The starting design was a 118-residue nanobody (VHH) modelled against pyridoxamine 5'-phosphate oxidase from Actinomycetes. It sat with CDR2 against a basic stretch of the target and CDR3 reaching between a hydrophobic patch and an acidic segment. All structures and effects on binding reported here came from a prediction model, not from experiments.

Target sequence: MSTLSMTSTEREEFLAGVHIGVFAVGRDGEAPLAAPVWYRYADGVVEIVTAARTRKVGVLRKSPEATLCVQREENPPAYVTVEGTVTIEPLPEGLVTEIAARYLGPKGAAKYAETAEDDTLLRLHVRTWRSTDFAKLG

Starting nanobody: QVQLVESGGGLVQAGGSLRLSCAASGSTLSDYIIGWYRQAPGKQRDFLAVIEDPRFIQYADSVKGRFTISRDNAKNTAYLQMNSLKVEDTAVYYCAARPDHGASPRYWGQGTQVTVSS

The predicted pose of the binder on its target:
Amino acid sequence: MSTLSMTSTEREEFLAGVHIGVFAVGRDGEAPLAAPVWYRYADGVVEIVTAARTRKVGVLRKSPEATLCVQREENPPAYVTVEGTVTIEPLPEGLVTEIAARYLGPKGAAKYAETAEDDTLLRLHVRTWRSTDFAKLG
Amino acid sequence: QVQLVESGGGLVQAGGSLRLSCAASGSTLSDYIIGWYRQAPGKQRDFLAVIEDPRFIQYADSVKGRFTISRDNAKNTAYLQMNSLKVEDTAVYYCAARPDHGASPRYWGQGTQVTVSS
Repeated sequence: MSTLSMTSTEREEFLAGVHIGVFAVGRDGEAPLAAPVWYRYADGVVEIVTAARTRKVGVLRKSPEATLCVQREENPPAYVTVEGTVTIEPLPEGLVTEIAARYLGPKGAAKYAETAEDDTLLRLHVRTWRSTDFAKLG
Repeated sequence: QVQLVESGGGLVQAGGSLRLSCAASGSTLSDYIIGWYRQAPGKQRDFLAVIEDPRFIQYADSVKGRFTISRDNAKNTAYLQMNSLKVEDTAVYYCAARPDHGASPRYWGQGTQVTVSS
């Protein structure tokens, strides 16, 4: 049987692409928190800029584990899911603009960055990969 | 696009109370994280309170115990109940709304003046 799994190179290239990712954090005895995020990926680390004063950041301070799932919705579909440990870090100057520019271009990113007061950096250190690319059926 | 309009500001004696309202239109407020901030002349805008839902509320130390943030999603309105007001609470008060994702900017109201007299 042919495998639908991506190679290490393929999954890293897929994750490094521009996607809206679903970022999920678990809670004991409750449904996970899940939210769409913009992100950037390189070298085993997913970077997400988010508001510091949110429930998901509060949960991460107690239990720093998260999942990010990204997909190609067009046929043939593809998915990459990563899991790992999250560190919460001070936001470096310019990072909001760099990440936003991936989605909005430079002008849109500059406008967006004006509204990013009280943001923090989440760094998801990838431990586990899952991937499927249905293009491999064909 | 959400539009926010604050109301309920005014002149109040020290020790008194005010309730600020933040009415939203153009979008459903329940989809947003709501915050209250204030800015005195010549100073930076200060964080006061944030609510995501009833189980997640945070306050600045300077107002904890005196101010209460709440929301009424049926009325598309958020509130800041301010008790035991002090002269140093004098400022323009702003509400802000932001989705819990990176695709949308934070939206600000135009502000409402609160003046606390001794």

Numbering is sequential along each chain rather than by an antibody scheme, and residues belong to the nanobody unless assigned to the target. Initially, F47, V50 and F56 lay against target R53, and D53 paired with target R55. In CDR3, D100 and R98 formed salt bridges with target K56 and D119, respectively. Each mutant was built on, and compared with, the best design so far, called the incumbent.

The first mutant, A103→F, enlarged a CDR3 residue that rested on target W38. The modelled interaction got stronger, and the swap was kept. F103 spread over target P36, V37 and W38, and its backbone hydrogen-bonded to target Y112. The ring probably covered hydrophobic surface beyond a methyl group's reach.

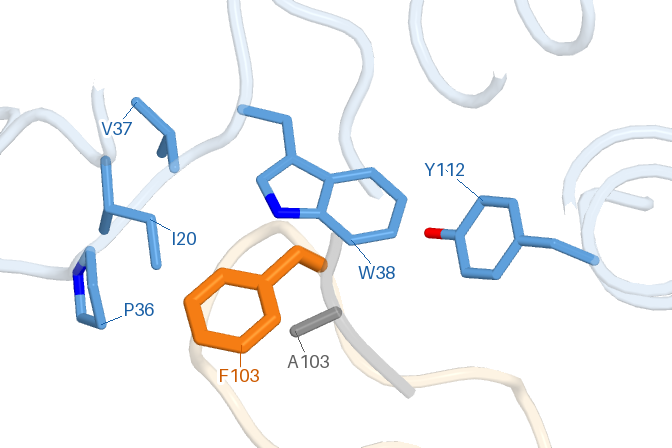
A103→F beside target P36, V37, W38 and Y112, with the old side chain gray, the new one orange and target residues blue. The close-ups each come from a single predicted structure, whose polar contacts are dashed; the discussion ignores those that don't recur across predictions.

D53→G and P105→K changed the CDR2 partner of target R55 and a CDR3 proline lying on target Y112 and T115. Predicted binding was reduced, so both were dropped. Neither replacement held a steady contact. Lost packing, a lost charge pair or looser loops could each have contributed.

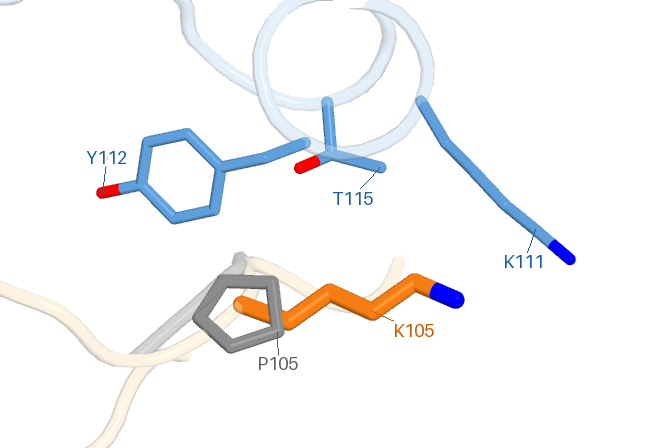
P105→K near target K111, Y112 and T115.

F56→L and G102→A altered a ring that lay across target R53, T54 and R55, and a glycine joined to target P36 by a backbone hydrogen bond. This mutant was far less likely to bind, by the model, and was discarded. It could not be placed reliably on the target, leaving the cause open.

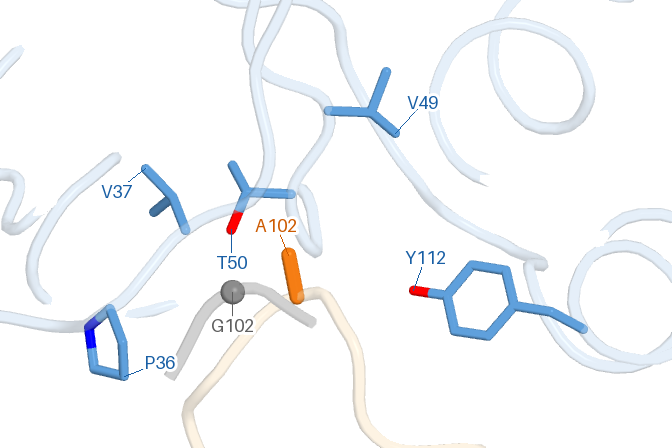
G102→A near target P36, V37 and Y112.

Next came Q58→E in CDR2, with P99→R and H101→G in CDR3. Q58 had grazed target R53, P99 had no stable partner, and H101 had leaned on target P36. Together the swaps were predicted to strengthen binding, and all entered the incumbent. E58 formed a salt bridge with target R61, while R99 found no partner and G101 only brushed target P36. The backbone of D100 also gained a hydrogen bond to target K56. Better charge matching or a relaxed loop may have helped, but no swap was tested alone.

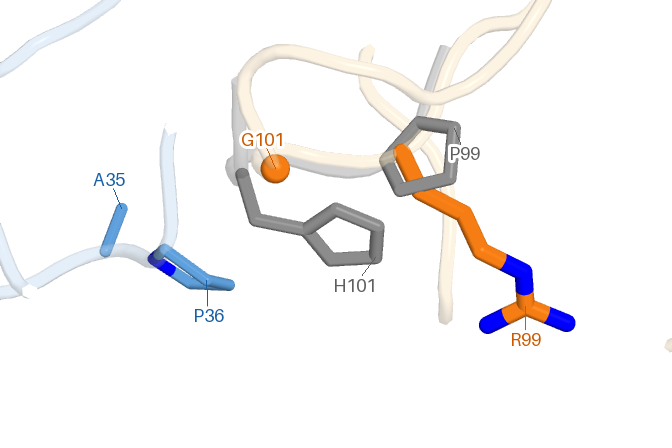
H101→G and P99→R near target A35 and P36.

Another mutant combined D100→E, S104→W and P105→T in CDR3. The original residues had, respectively, bonded to target K56, skimmed target Y112 and rested on target T115. The changes were expected to reduce affinity sharply and were rejected. No dependable binding geometry emerged. Lengthening the acid, adding bulk and removing a proline may together have disturbed the loop's fit.

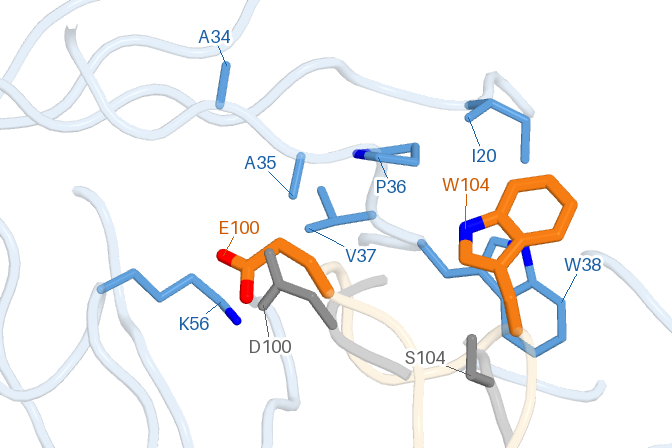
D100→E and S104→W near target P36, W38 and K56.

E52→R reversed the charge of a CDR2 residue that lay against target R55 and hydrogen-bonded to its backbone. The modelled interaction became much weaker, and E52 stayed. The model found no convincing placement, plausibly because the arginine was repelled by target R53, R55 and K56.

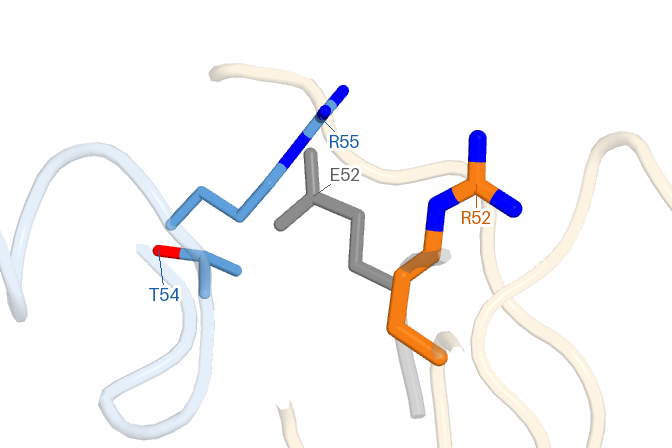
E52→R beside target T54 and R55.

D53→S and F56→L replaced the acid paired with target R55 and the ring covering target R53 to R55. The pair was predicted to weaken binding and was not retained. S53 hardly reached target R55, and L56 kept target T54 and R55 but lost target R53, which E58 now engaged. The smaller side chains probably covered this stretch less well.

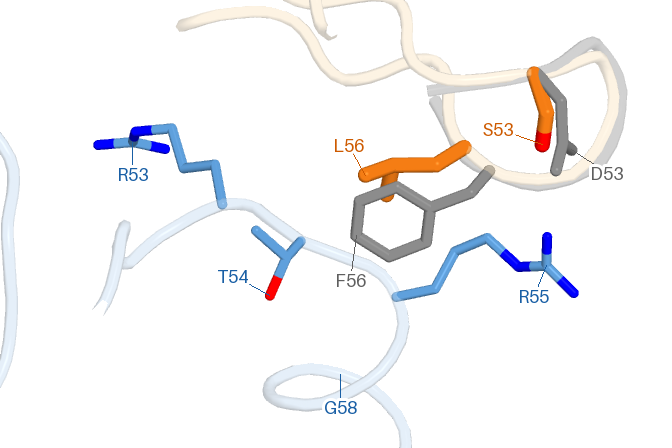
F56→L and D53→S beside target R53, T54 and R55.

D53→F, made alone, also changed the salt-bridge partner of target R55. Predicted binding was essentially unchanged, and the incumbent stood. F53 hydrogen-bonded to that arginine through its backbone, suggesting that the salt bridge itself was replaceable.

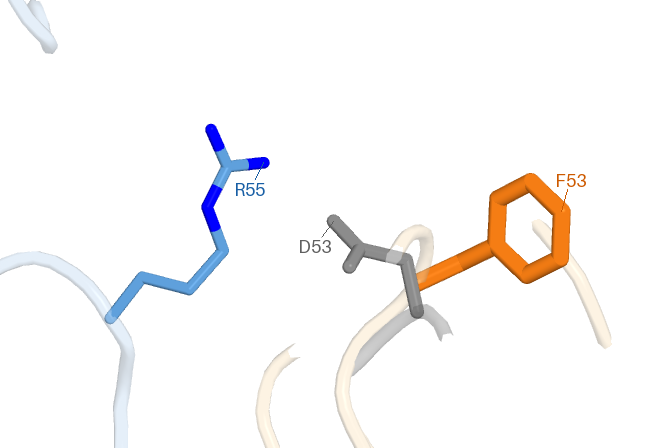
D53→F beside target R55.

R98→F and G102→P were then combined in CDR3. R98 had touched target A51, hydrogen-bonded to target Y112 and paired with target D119, while G102 had bonded to the backbone of target P36. The mutant was more likely to bind, by the model, and became the incumbent. F98 lay against target A51 and R53, P102 settled on target P36, V37 and W38, and F103 reached target L104. Added nonpolar packing, perhaps with a stiffer loop, apparently outweighed the lost polar bonds, although the swaps' separate shares were unknown.

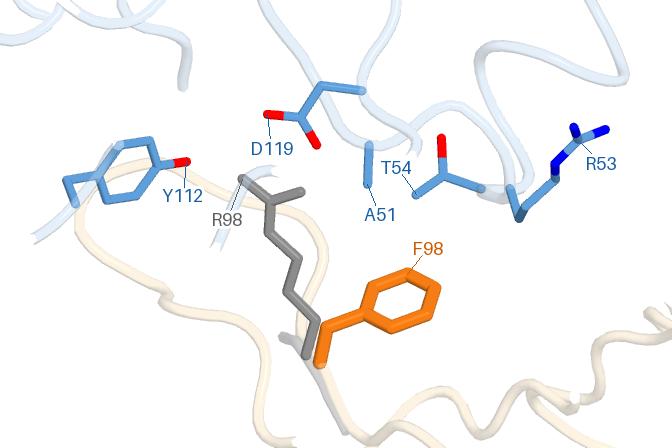
R98→F among target A51, R53, Y112 and D119.

F56→T and P102→N put polar residues where rings had covered target R53 to R55 and target P36 to W38. Predicted binding was greatly reduced, and neither was adopted. The complex had no trustworthy arrangement, possibly because two packing sites were stripped at once.

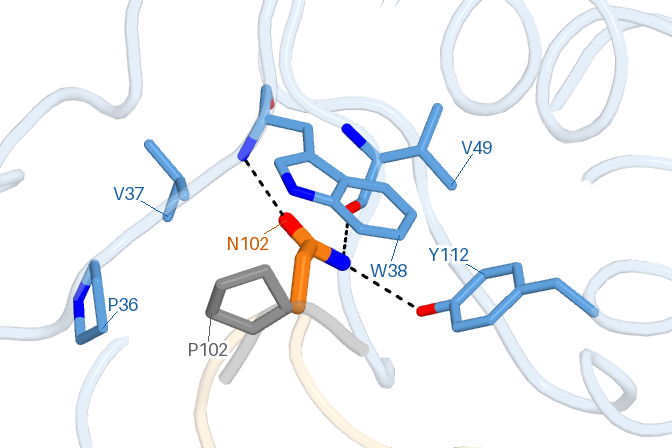
P102→N near target P36, V37 and W38.

R106→I replaced a CDR3 arginine that contacted target T115, hydrogen-bonded to the backbone of target E117 and paired with target D119. The modelled interaction stayed about level, so R106 remained. I106 held a backbone hydrogen bond to target T115, and framework W108 gained a hydrogen bond to target E117. The charge at 106 therefore seemed dispensable.

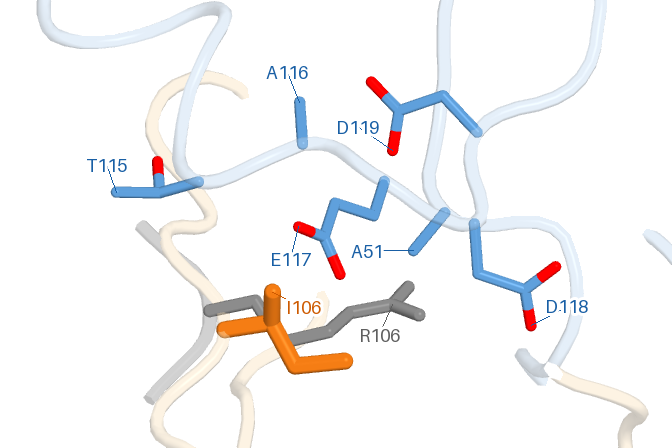
R106→I near target T115, E117 and D119.

I33→Y in CDR1 and R55→D in CDR2 changed an isoleucine that by then only grazed target R53 and T54, and an arginine with no lasting contact. They were expected to enhance affinity and were carried forward. Y33 rested on target T54 and hydrogen-bonded to the backbone of target R55, a side chain that D55 merely approached. Tyrosine's longer reach and a more acidic CDR2 could both have suited this basic surface.

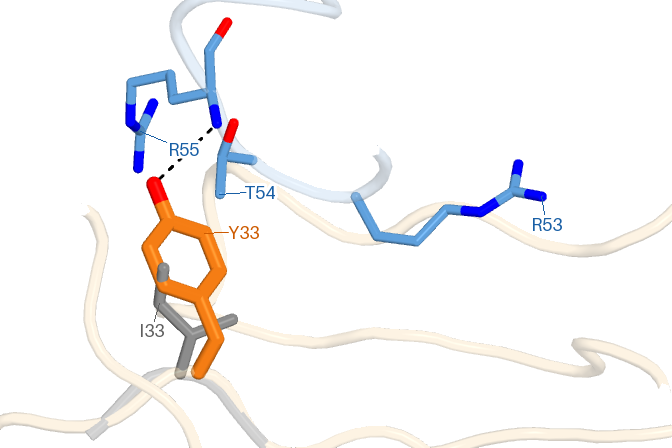
I33→Y beside target R53, T54 and R55.

D100→I and P102→V exchanged the acid paired with target K56 and the proline lying on target P36 to W38. The modelled interaction got far weaker, and the incumbent was left intact. I100 touched target A35 and T54 but could not pair with the lysine. V102 lost target P36 and the backbone bond to target Y112, and E58 parted from target R61. Nonpolar contact seemingly failed to compensate for these losses.

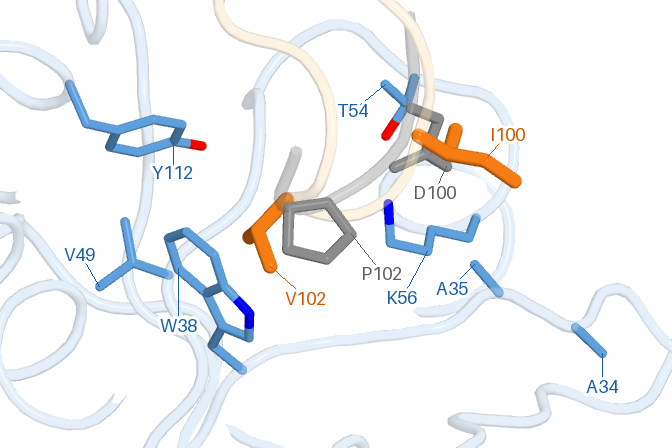
P102→V and D100→I near target A35, W38, T54 and K56.

F56→E and R106→N altered the ring over target R53 to R55 and the arginine spanning target T115, E117 and D119. They were predicted to weaken binding severely and were set aside. The nanobody shifted, neither new residue kept a stable contact, and F103 left target W38. Since isoleucine had been tolerated at 106, loss of the ring was the likelier cause, even though glutamate complemented the nearby charges.

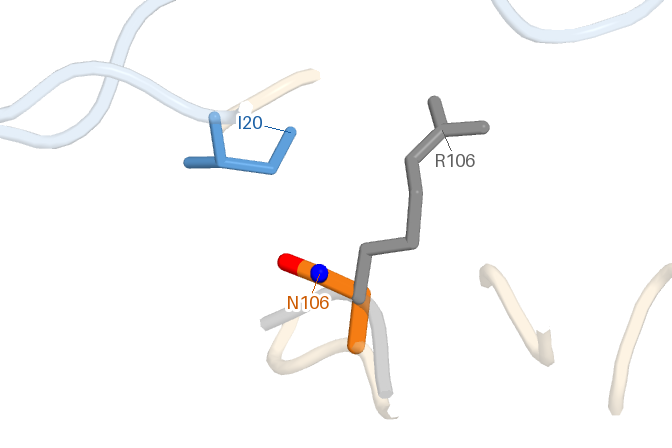
R106→N with target I20, showing the previous binder laid onto the new pose.

F56→T was revisited with P102→F, again replacing the residues over target R53 to R55 and target P36 to W38. The mutant was much less likely to bind, by the model, and was abandoned. T56 scarcely met target R55, whereas F102 covered target P36 to W38 and reached target I20. That packing evidently did not offset the loss of F56, of proline's rigidity, or of both.

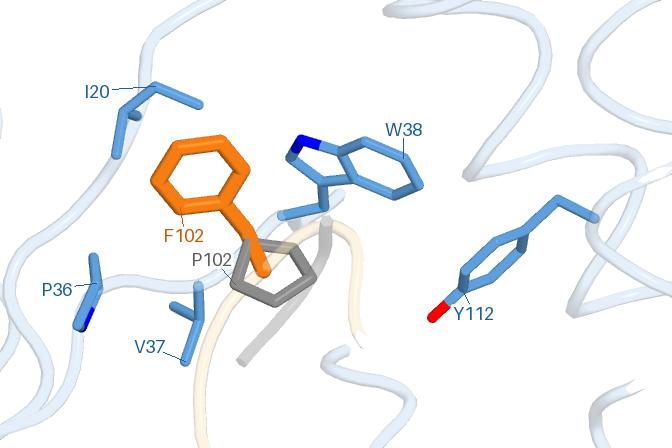
P102→F against target I20, P36, V37 and W38.

F56→W and R106→Y changed the ring on target R53 to R55 and the salt-bridge partner of target D119. Predicted binding barely moved, and the incumbent held. W56 preserved the old ring's contacts, while Y106 lay along target T115, A116 and D118 and hydrogen-bonded to target D119. Position 56 thus appeared to accept another large aromatic residue.

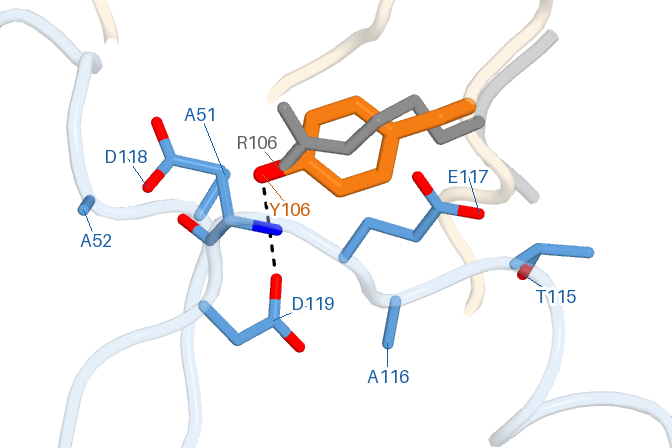
R106→Y along target T115, A116, D118 and D119.

F98→R and R106→I restored the original residue at 98, where phenylalanine had touched target A51 and R53, and replaced the arginine paired with target D119. Predicted binding was improved, and both swaps were kept. R98 took over the salt bridge with target D119 and the hydrogen bond to the backbone of target E117, while I106 kept a backbone bond to target T115. R106→I alone had been neutral in an earlier incumbent, which suggested that the acidic segment was better served by an arginine at 98. It also hinted that the earlier gain from R98→F with G102→P had owed more to the proline.

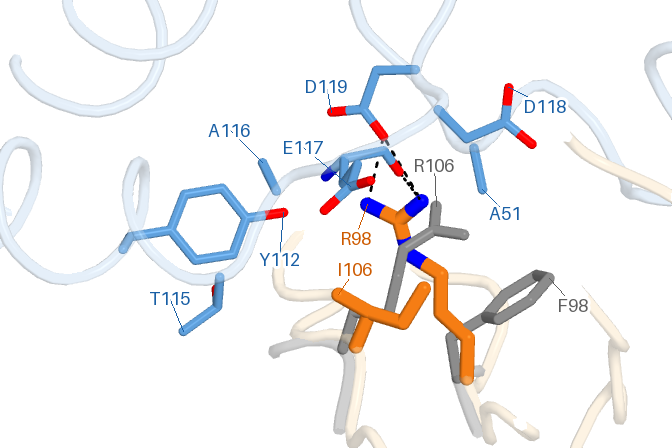
F98→R and R106→I near target A51, T115, E117 and D119.

That mutant was the best design overall, with a confidently modelled interface and predicted binding far stronger than at the start. It carried I33→Y, R55→D, Q58→E, P99→R, H101→G, G102→P, A103→F and R106→I.

Final nanobody: QVQLVESGGGLVQAGGSLRLSCAASGSTLSDYYIGWYRQAPGKQRDFLAVIEDPDFIEYADSVKGRFTISRDNAKNTAYLQMNSLKVEDTAVYYCAARRDGPFSPIYWGQGTQVTVSS

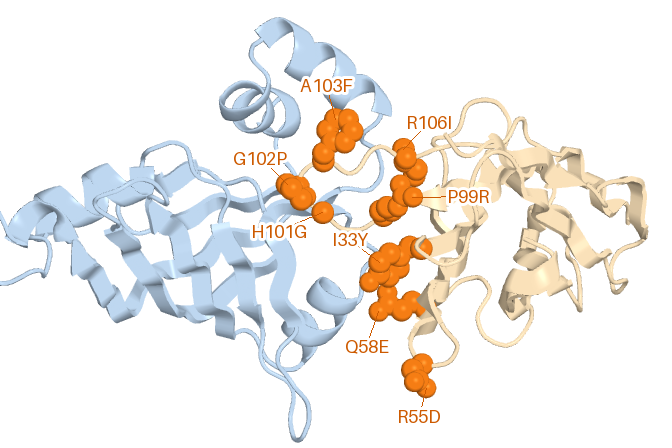
The whole final complex, with the target pale blue, the nanobody pale orange and side chains that differ from the start as orange spheres.

The predictions favored a binder matched to three surfaces of this target. Along the basic stretch from target R53 to R61, they favored a large aromatic residue at 56, tyrosine at 33 and acids at 52, 58 and 100, with aspartate or phenylalanine at 53. On the hydrophobic patch of target P36 to W38, L104 and Y112, they favored proline at 102 and phenylalanine at 103. Along target T115 to D119, they favored arginine at 98, proline at 105 and a backbone hydrogen bond from 106, whose side chain could vary. The clearest thing to avoid was arginine at 52. Non-aromatic residues at 56 and replacements of D100, P102 or P105 were also disfavored, though always in combination with other swaps.